Substitutions in an antibody Fv against an anticodon-binding domain-containing protein

The target, an anticodon-binding domain-containing protein or one domain of it: MRKGKKAMFPLWLSPTQIRLIPVSEHFVDYAWEILDKIEEADIRVDLDDRDISMGKKIREAEKEWIPYIAVIGKEEKETGELAVRIRETGGRNNMGLDELIAEINEKTMGLPKKPLPLPKMLSKRAKFV

The starting Fv, with each chain numbered sequentially: VH: QVQLQESGPGLVAPSQSLSITCTVSGFSLTYNAVNWVRQPPGKGLEWLGMITYKGKTFYNSALKSRLSISKDNSKSQVFLKMNSLHTDDTARYYCARGGDYALDYWGQGTTLTVSS VL: DIVLTQSPASLSASVGETVTITCRASGNVDDLLAWYQQKQGKSPQLLVYYAELLADGVPSRFSGSGSGTQYSLKINSLQPEDFGSYYCQHSVDPMRTFGGGTKLEIK

Predicted starting complex, target first:
């Protein structure tokens, strides 16, 4: 691994391209609406609906090399923005949903797209790696 | 490299208005919120408000009637205005970048003294 | 508005000791809590965000913990450079309220 760069998959090969992390159960339904819109754009997205700490959700997504981690809380629901962590750049950006979709589509233009091979809700996944 | 730098008038008389400019580099105001925080001498930190990347503003409820935050994306500048200054507004004023529900980069701050 | 109460307001400790600073919220902040260090004469620096994640470059002797309304910052094996003031901050709604601060003095 090169100095100063995180390990990562090419974006088009990542099993999950966007992970949605609601800050509490109160935002899971809204996160599901966002998930549906992302899926309509043929982007692989999942939702961490588990009842565990935010720190654990973020840390585990980083260990999986998730390219885009989008946090969804009260502020995001009210503004329509997403709090996005970008693995490639180390960036922590506020982005609109359309902006995030456009960025991923630009970076995957002309490359194969396949559906998510796993359940979309992390609470429904097997608890082994 | 992410940097924020505040500039302001230094000394202002009571009842006048404050205008402080935050100039940013190493990131775009079209992607990040910027927050304003002040610290009176010998006292703690007080959040003043923020402006989101789309330009929506939020203010400390106790100060809202006197505060205005705006920005110019093309100049990479965020502006804090505060009206009807009191001596209690004497403080060091910081701008800071928002992200991940935290303030990850801070300017060095600029001191405002409100005195006759 | 959610109010954060830090305790203690000040404490003194020796190099090598372990200290814990607490931050109590008047309502649930959903792990949207950050800790900052401010050395005298300097700008604040982010230490911890999401209650338990260390910011880049922060030594592992710092750790954050807690949930709901109760949060803590722990500093193991204090070093001379750790003295200063510490602040918690919530971000659960647009108000980004800070705690009153804790002054850590090294004996």
């Amino acid at each position: 691994m090169r100095k100063g760069k995180k390990a990562m998959f090419p974006l088009w090969l990542s099993p999950t391209q966007i992970r949605l992390i609601p800050v509490s159960e109160h935002f899971v339904d809204y996160a599901w609406e966002i998930l549906d819109k992302i899926e309509e754009a043929d982007i692989r997205v999942d939702l961490d609906d588990r009842d565990i700490s935010m720190g654990k959700k973020i840390r585990e997504a980083e260990k999986e090399w998730i390219p885009y981690i989008a946090v969804i809380g009260k502020e995001e629901k009210e503004t329509g923005e997403l709090a996005v962590r970008i693995r490639e750049t180390g960036g922590r950006n506020n982005m609109g949903l359309d902006e995030l979709i456009a960025e991923i589509n630009e970076k995957t233009m002309g490359l194969p797209k396949k559906p998510l091979p796993l359940p979309k809700m992390l609470s429904k996944r097997a608890k082994f790696v | 490299q992410v940097q924020l730098q505040e500039s302001g008038p230094g000394l202002v008389a009571p009842s006048q208005s404050l205008s402080i400019t935050c100039t940013v580099s190493g990131f775009s105001l079209t992607y990040n919120a910027v927050n304003w925080v002040r610290q009176p001498p010998g006292k703690g930190l007080e959040w003043l408000g923020m402006i989101t990347y789309k330009g929506k503003t939020f203010y400390n409820s106790a100060l809202k009637s006197r505060l205005s935050i705006s920005k110019d994306n093309s100049k990479s500048q965020v502006f804090l205005k505060m009206n009807s200054l009191h001596t209690d507004d004497t403080a060091r004023y910081y701008c800071a970048r928002g992200g991940d529900y935290a303030l990850d980069y801070w300017g060095q701050g600029t001191t405002l003294t409100v005195s006759s | 508005d959610i109010v954060l109460t830090q305790s203690p307001a000040s404490l003194s400790a020796s190099v090598g000791e372990t200290v814990t600073i607490t931050c109590r919220a008047s309502g649930n902040v959903d792990d949207l809590l950050a800790w900052y260090q401010q050395k005298q004469g300097k700008s604040p620096q982010l230490l911890v965000y999401y209650a338990e994640l260390l910011a880049d470059g922060v030594p592992s002797r710092f750790s954050g913990s807690g949930s709901g309304t109760q949060y803590s910052l722990k500093i193991n094996s204090l070093q001379p450079e750790d003295f200063g003031s510490y602040y918690c901050q919530h971000s659960v709604d647009p108000m980004r309220t800070f705690g009153g601060g804790t002054k850590l003095e090294i004996k």

All structures and binding outcomes here are computed predictions, with no experimental measurement behind them.

What happens when the starting design takes heavy p.Thr52Ile, heavy p.Asp104Ser and light p.Leu32Tyr? Heavy Thr52 and Asp104 graze target Glu81 and Arg92 respectively, while light Leu32 rests on target Val23. Predicted binding is far weaker, so the starting design remains the current lead. The mutant cannot be placed reliably on the target, leaving no contacts to explain the loss.

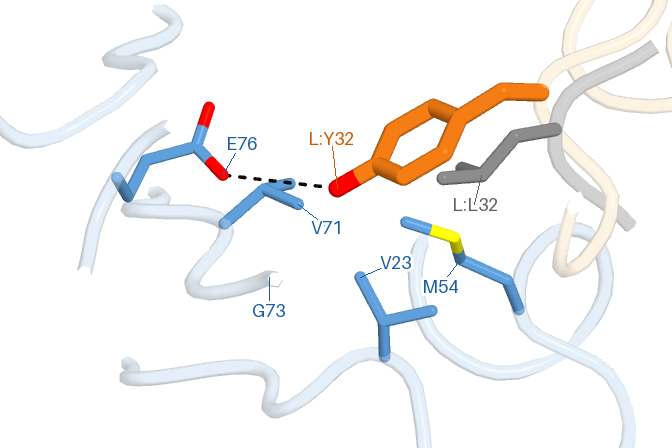
Light p.Leu32Tyr near target Val23 and Met54, with the old side chain gray, the new one orange and target residues blue. Only one of the repeated predictions is pictured each time, with dashes for its possible hydrogen bonds; only those that persist from model to model count as bonds in the text.

How do heavy p.Tyr31Ser, light p.Asp30Asn and light p.Asp93Ser fare together? Heavy Tyr31 lies against target Asn93 and shares a backbone hydrogen bond with target Asn94. Light Asp30 skims target Val23, Ser24 and Met54, and light Asp93 just reaches target Lys74. The mutant comes out ahead in the prediction and becomes the current lead. Heavy Ser31 keeps both contacts, and light Ser93 settles against target Lys74 and Glu75. Shedding negative charge near that glutamate may help, though no substitution is tested alone.

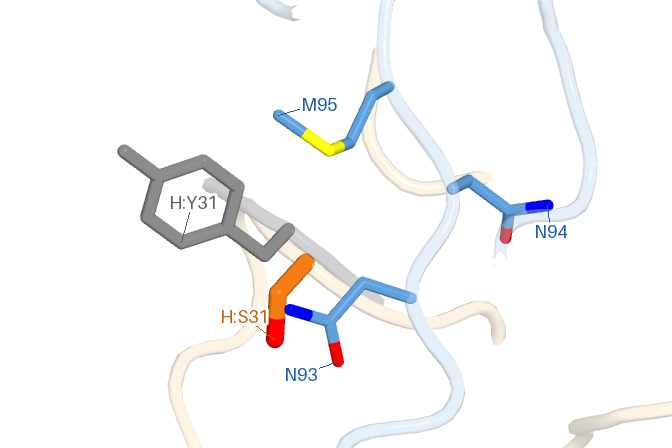
Heavy p.Tyr31Ser beside target Asn93, Asn94 and Met95.

Light Tyr50 lies against target Met54 and Ile58, so what does light p.Tyr50Ile do? Predicted binding is weaker, and tyrosine stays. Isoleucine touches the same two residues, and a few contacts form elsewhere. A broad aromatic ring probably covers this hydrophobic patch of helix better than a smaller, branched side chain.

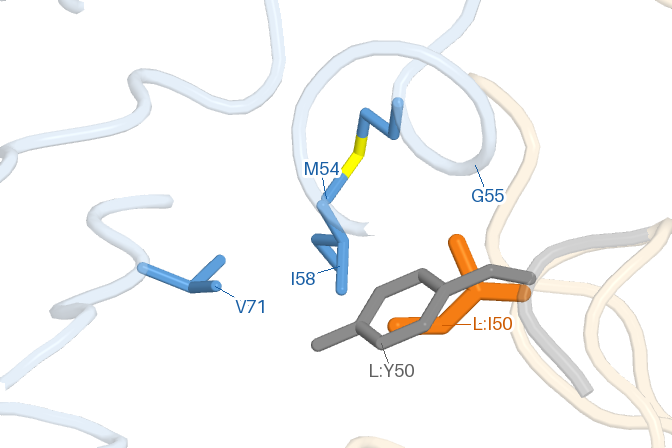
Light p.Tyr50Ile with target Met54, Gly55, Ile58 and Val71.

What follows from heavy p.Tyr53Pro? This CDR-H2 tyrosine contacts target Glu81, Asn94 and Met95 and hydrogen-bonds to the backbone of target Gly96. Predicted binding is stronger, and the substitution is carried forward. Proline retains only the packing against target Glu81 and Asn94, so the contacts do not explain the gain. Its ring may steady the loop in a suitable shape.

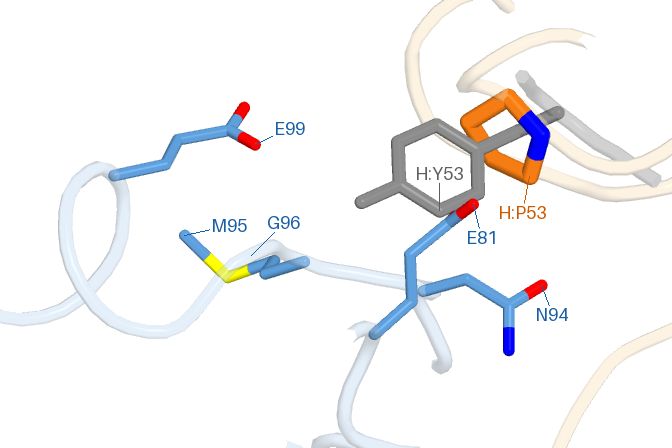
Heavy p.Tyr53Pro near target Glu81, Asn94, Met95 and Gly96.

What if heavy p.Lys56Ile accompanies two reversions, light p.Asn30Asp and p.Ser93Asp? Heavy Lys56 brushes target Glu78 and Thr79, and light Asn30 skims target Val23, Ser24 and Met54. Light Ser93 meets target Lys74 and Glu75 and, in the current lead, hydrogen-bonds to target Glu78. The prediction is about level, and nothing is adopted. Heavy Ile56 rests on target Thr79, light Asp30 stays peripheral, and light Asp93 forms a salt bridge with target Lys74. These gains may offset the serine's lost contacts, or the positions may simply be tolerant.

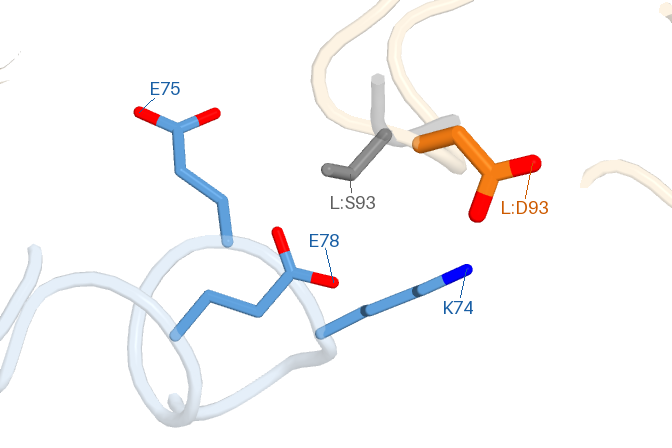
Light p.Ser93Asp beside target Lys74, Glu75 and Glu78.

How does the current lead respond to heavy p.Phe58Leu, heavy p.Tyr101Val and light p.Leu53Pro? Heavy Phe58 touches target Thr79, and light Leu53 covers target Gly55 and Ile58. Heavy Tyr101, in CDR-H3, lies against target Val71 and Glu76, hydrogen-bonding to the latter. The mutant falls far behind in the prediction and is dropped. Neither new heavy-chain residue holds a steady contact, and the Fv shifts on the target, although light Pro53 keeps the leucine's partners. The shorter heavy-chain side chains plausibly cannot reach the surface.

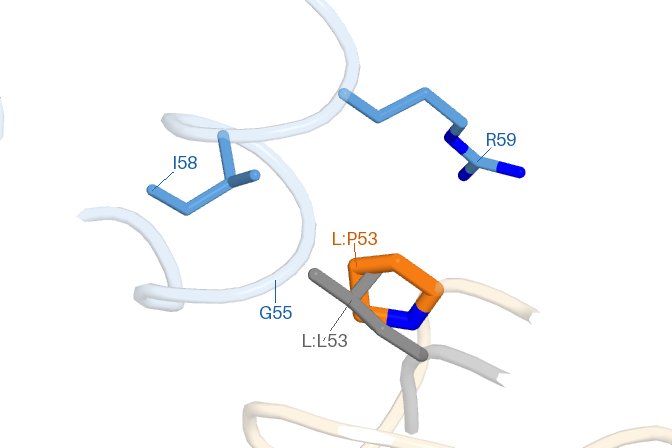
Light p.Leu53Pro with target Gly55, Ile58 and Arg59.

Light Asp56 makes glancing contact with target Arg92, so what comes of light p.Asp56Glu? Predicted binding is essentially unchanged, and aspartate stays. The glutamate finds no lasting partner, and light Tyr49 loses its hydrogen bond to target Arg92. Light position 56 appears to contribute little from the rim of the interface.

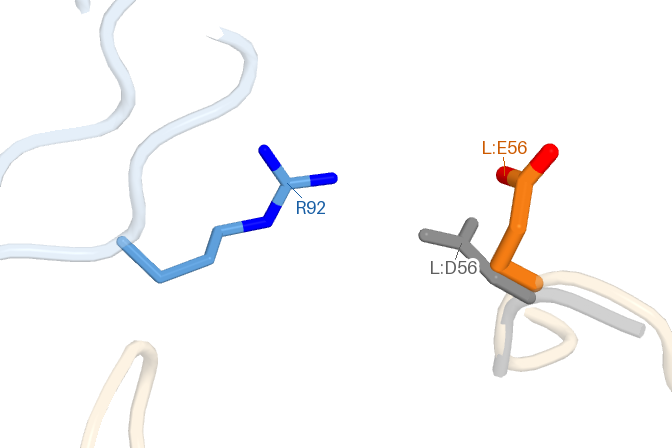
Light p.Asp56Glu near target Arg92.

Where do heavy p.Ser31Thr, light p.Tyr50Val and light p.Glu52His leave the design? Heavy Ser31 meets target Asn93 and Asn94, and light Tyr50 covers target Met54 and Ile58. Light Glu52 engages the target through a hydrogen bond to Ser53, packing against Gly55 and a salt bridge to Arg59. Predicted binding is much weaker, so the current lead stands. Heavy Thr31 and light Val50 keep their predecessors' partners, but light His52 only grazes the target. The lost salt bridge and the lost tyrosine ring could both contribute.

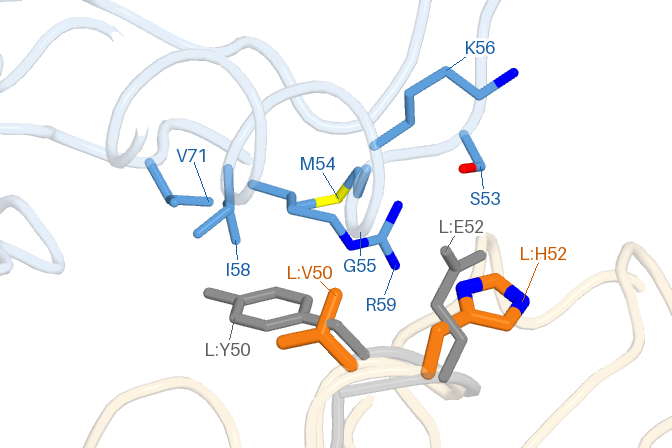
Light p.Tyr50Val and p.Glu52His with target Ser53, Met54, Ile58 and Arg59.

What is the effect of heavy p.Gly99Phe with light p.Asp31Glu and p.Tyr50Asp? Heavy Gly99 scarcely reaches target Arg92. Light Asp31 touches target Met54 and hydrogen-bonds to its backbone, while light Tyr50 sits on target Met54 and Ile58. This mutant comes out far behind in the prediction and is set aside. Heavy Phe99 spreads across target Ala83, Val84, Arg85, Arg92 and Asn93, but heavy Asp100 loses its salt bridge to target Arg92. Light Glu31 moves to target Ser53, and light Asp50 trades target Ile58 for a salt bridge with target Arg85. The new contacts seem not to repay those they displace.

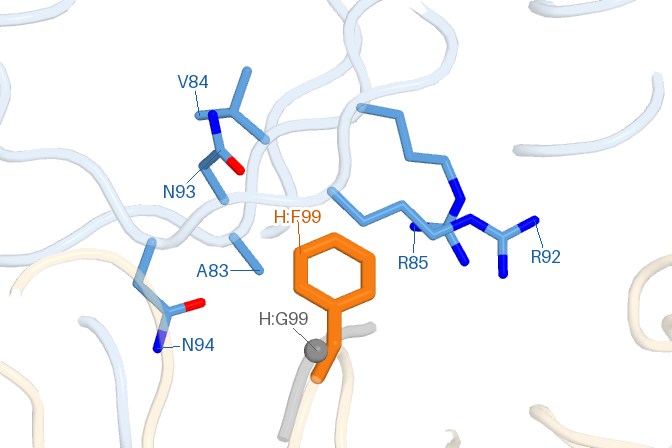
Heavy p.Gly99Phe among target Ala83, Val84, Arg85, Arg92 and Asn93.

What does heavy p.Tyr101Trp do alone, where tyrosine contacts target Val71 and hydrogen-bonds to target Glu76? Predicted binding is far weaker, and the substitution is not kept. Tryptophan reproduces those interactions, yet heavy Asp100 loses its packing against target Arg85, and light Leu32 comes away from target Val23. The larger ring probably disturbs the fit of its neighbors.

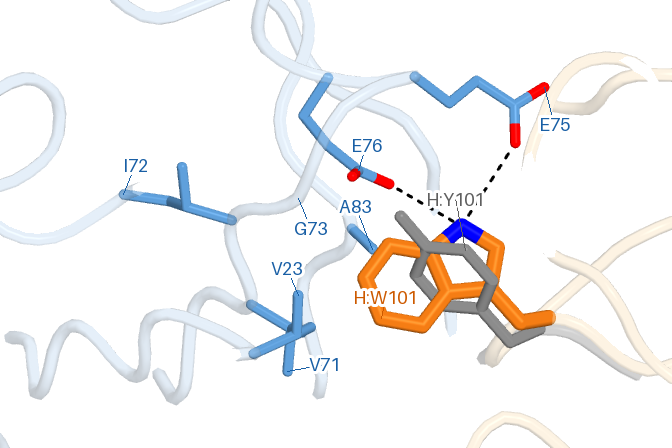
Heavy p.Tyr101Trp with target Val23, Val71, Glu75 and Glu76.

How do heavy p.Asp100Glu, heavy p.Tyr101Asp and light p.Leu32Ala perform as a set? Heavy Asp100 forms salt bridges with target Arg85 and Arg92, heavy Tyr101 engages target Val71 and Glu76, and light Leu32 touches target Val23. The prediction puts the mutant far behind the current lead, which is retained. No dependable bound arrangement emerges, so the new contacts are unknown. Repulsion between heavy Asp101 and target Glu75 and Glu76 is one possible cause.

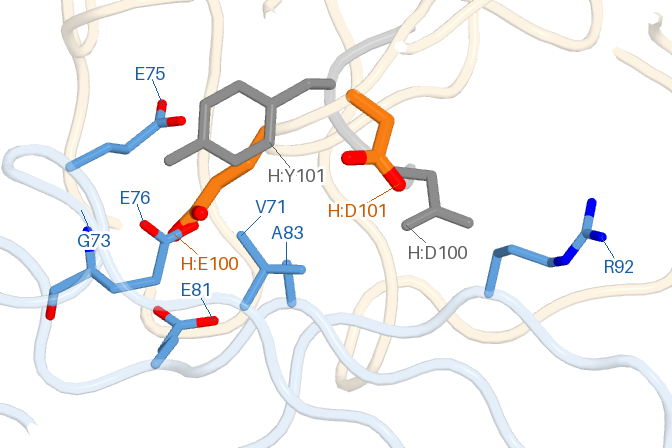
Heavy p.Tyr101Asp and p.Asp100Glu, overlaid on the current lead's pose, near target Glu75, Glu76 and Arg92.

And what of heavy p.Asp100Glu by itself, replacing the aspartate paired with target Arg85 and Arg92? The two designs are roughly tied in the prediction, so aspartate remains. Glutamate preserves both salt bridges, suggesting that charge matters more here than exact length. The preceding loss therefore more likely involves the other two substitutions.

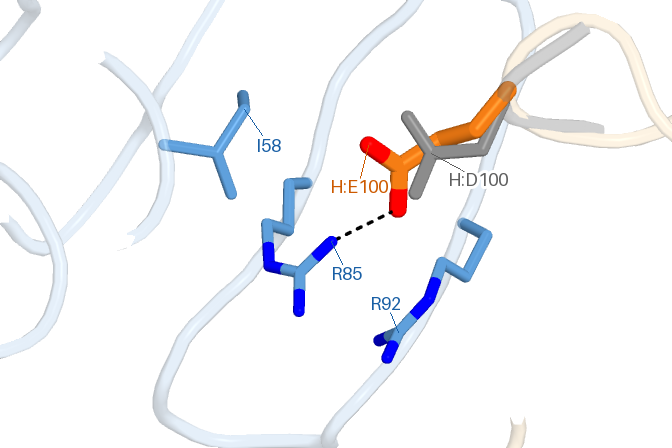
Heavy p.Asp100Glu beside target Ile58, Arg85 and Arg92.

What results from heavy p.Ser31His, heavy p.Tyr101Glu and light p.Asn30Tyr? Heavy Ser31 adjoins target Asn93 and Asn94, heavy Tyr101 meets target Val71 and Glu76, and light Asn30 brushes target Val23, Ser24 and Met54. Predicted binding is much weaker, and none is kept. Heavy His31 adds a hydrogen bond to target Glu99, and light Tyr30 leans on target Ser24. Heavy Glu101 pairs with target Arg85 and Arg92, while heavy Asp100 loses target Arg85 and ends up close to target Glu76. The adjacent binder acids seem to compete for the arginines, pushing one toward a like charge.

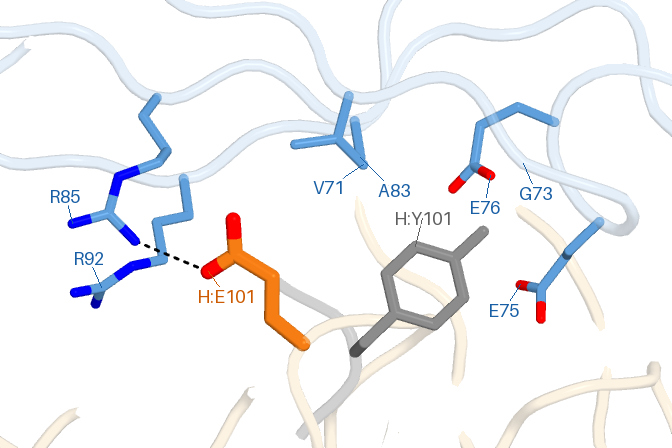
Heavy p.Tyr101Glu with target Glu75, Glu76, Arg85 and Arg92.

How does a mutant with heavy p.Pro53Val, light p.Leu53Val and light p.Asp56Gly compare? Heavy Pro53 rests on target Glu81 and Asn94, light Leu53 covers target Gly55 and Ile58, and light Asp56 grazes target Arg92. It comes out behind in the prediction and is discarded. Heavy Val53 keeps both partners, but light Val53 no longer reaches target Ile58, and light Gly56 has no stable contact. Reduced hydrophobic packing or a looser CDR-H2 could be responsible.

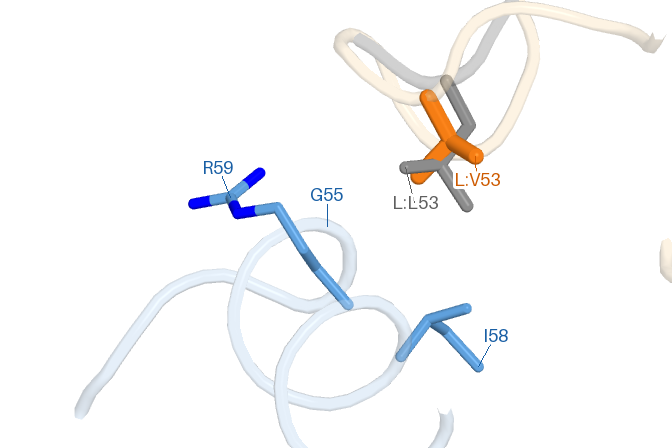
Light p.Leu53Val near target Gly55, Ile58 and Arg59.

What happens with heavy p.Ala33Tyr, p.Gly99Ala and p.Tyr101Lys? The backbone of heavy Ala33 hydrogen-bonds to target Asn94, heavy Gly99 skims target Arg92, and heavy Tyr101 engages target Val71 and Glu76. Predicted binding is stronger, and all three enter the current lead. Heavy Lys101 forms salt bridges with target Glu75 and Glu76. Heavy Tyr33 lies against target Glu75 and Asn94, hydrogen-bonding to the glutamate, while heavy Ala99 still only skims target Arg92. A positive charge and a hydroxyl donor plausibly suit this acidic helix, though their separate shares are unknown.

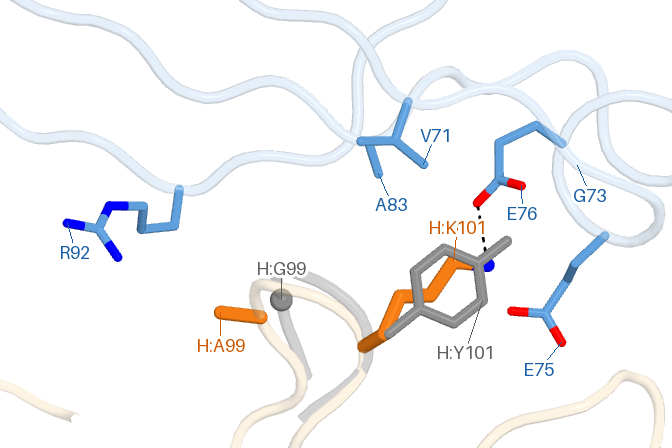
Heavy p.Tyr101Lys and p.Gly99Ala with target Glu75, Glu76 and Arg92.

What do light p.Asn30Met, p.Tyr49Trp and p.Leu53Trp bring? Light Asn30 now rests on target Val23, the framework residue light Tyr49 hydrogen-bonds to target Arg85 and Arg92, and light Leu53 covers target Gly55 and Ile58. Weaker predicted binding leaves the current lead in place. Light Met30 touches target Ser24, and light Trp53 spans target Ile58, Arg59, Glu62 and Arg85. Light Trp49 lies against target Arg92 but makes neither hydrogen bond. The added bulk may not compensate for losing a hydroxyl that accepts bonds from arginine.

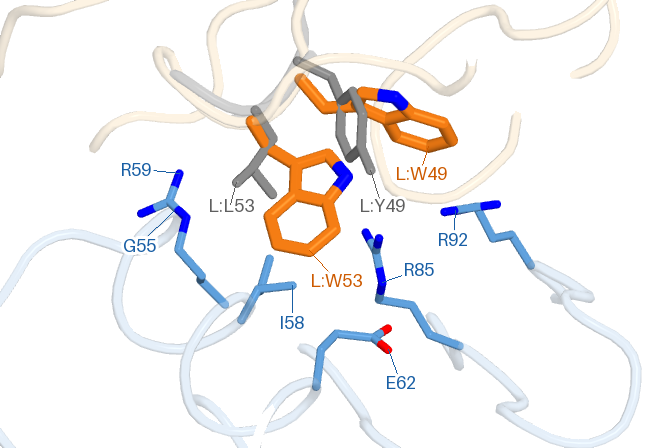
Light p.Leu53Trp and p.Tyr49Trp among target Ile58, Arg59, Glu62, Arg85 and Arg92.

Where does a mutant carrying heavy p.Ser31Asn, p.Tyr33Pro and p.Pro53Thr land? Heavy Ser31 meets target Asn93 and Asn94, heavy Tyr33 engages target Glu75 and Asn94, and heavy Pro53 touches target Glu81 and Asn94. Predicted binding hardly moves, and the current lead is kept. Heavy Asn31 preserves the serine's contacts, and heavy Pro33 gives up target Glu75. Heavy Thr53 gains a hydrogen bond to target Glu81 and heavy Met50 now touches target Glu75, which may balance the loss.

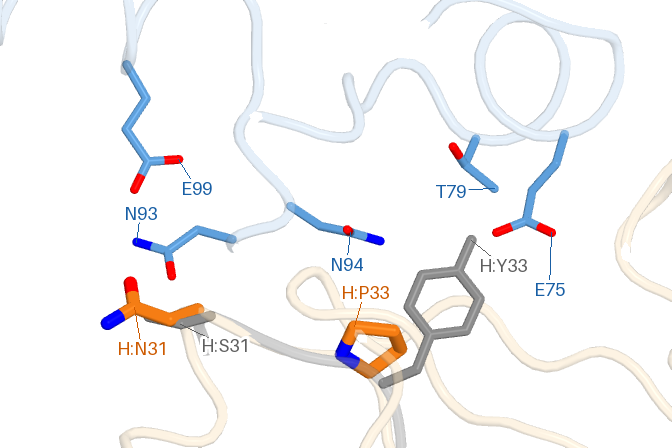
Heavy p.Ser31Asn and p.Tyr33Pro near target Glu75, Asn93 and Asn94.

The best design overall carries heavy p.Tyr31Ser, p.Ala33Tyr, p.Tyr53Pro, p.Gly99Ala and p.Tyr101Lys, with light p.Asp30Asn and p.Asp93Ser. Its predicted binding is far stronger than that of the starting design, and its interface is modelled with confidence.

Its sequence: VH: QVQLQESGPGLVAPSQSLSITCTVSGFSLTSNYVNWVRQPPGKGLEWLGMITPKGKTFYNSALKSRLSISKDNSKSQVFLKMNSLHTDDTARYYCARGADKALDYWGQGTTLTVSS VL: DIVLTQSPASLSASVGETVTITCRASGNVNDLLAWYQQKQGKSPQLLVYYAELLADGVPSRFSGSGSGTQYSLKINSLQPEDFGSYYCQHSVSPMRTFGGGTKLEIK

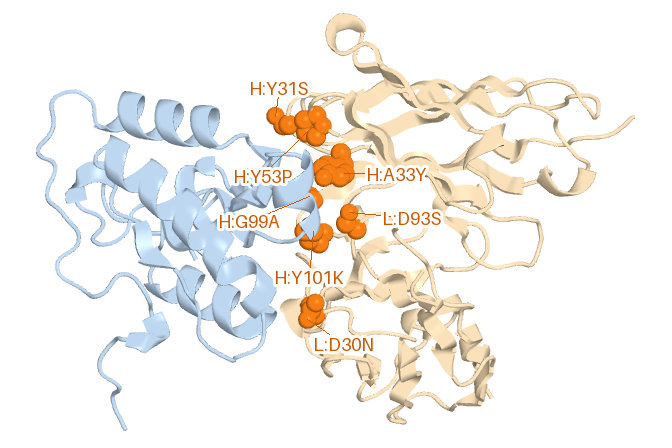
The whole final complex, with the target pale blue, the binder pale orange and side chains that differ from the start as orange spheres.

Against this target, the predictions favor a CDR-H3 that matches two oppositely charged patches. Heavy position 100 suits aspartate or glutamate facing target Arg85 and Arg92, supported by the hydroxyl of light Tyr49. Heavy Lys101, tested only together with heavy Tyr33 and Ala99, complements target Glu75 and Glu76, and light Arg96 adds a further salt bridge to target Glu75.

Along the target helix from Met54 to Arg59, they favor keeping aromatic light Tyr50, acidic light Glu52 and hydrophobic light Leu53. Heavy position 31 holds target Asn94 through its backbone with every side chain tried, so a small serine suffices, and proline is preferred to tyrosine at heavy position 53.

The predictions argue most directly against tryptophan at heavy position 101 and against shrinking light Tyr50. Combined substitutions also caution against an acid or valine at heavy position 101, and against bulky residues that add contact while existing salt bridges or hydrogen bonds to the target's arginines are lost.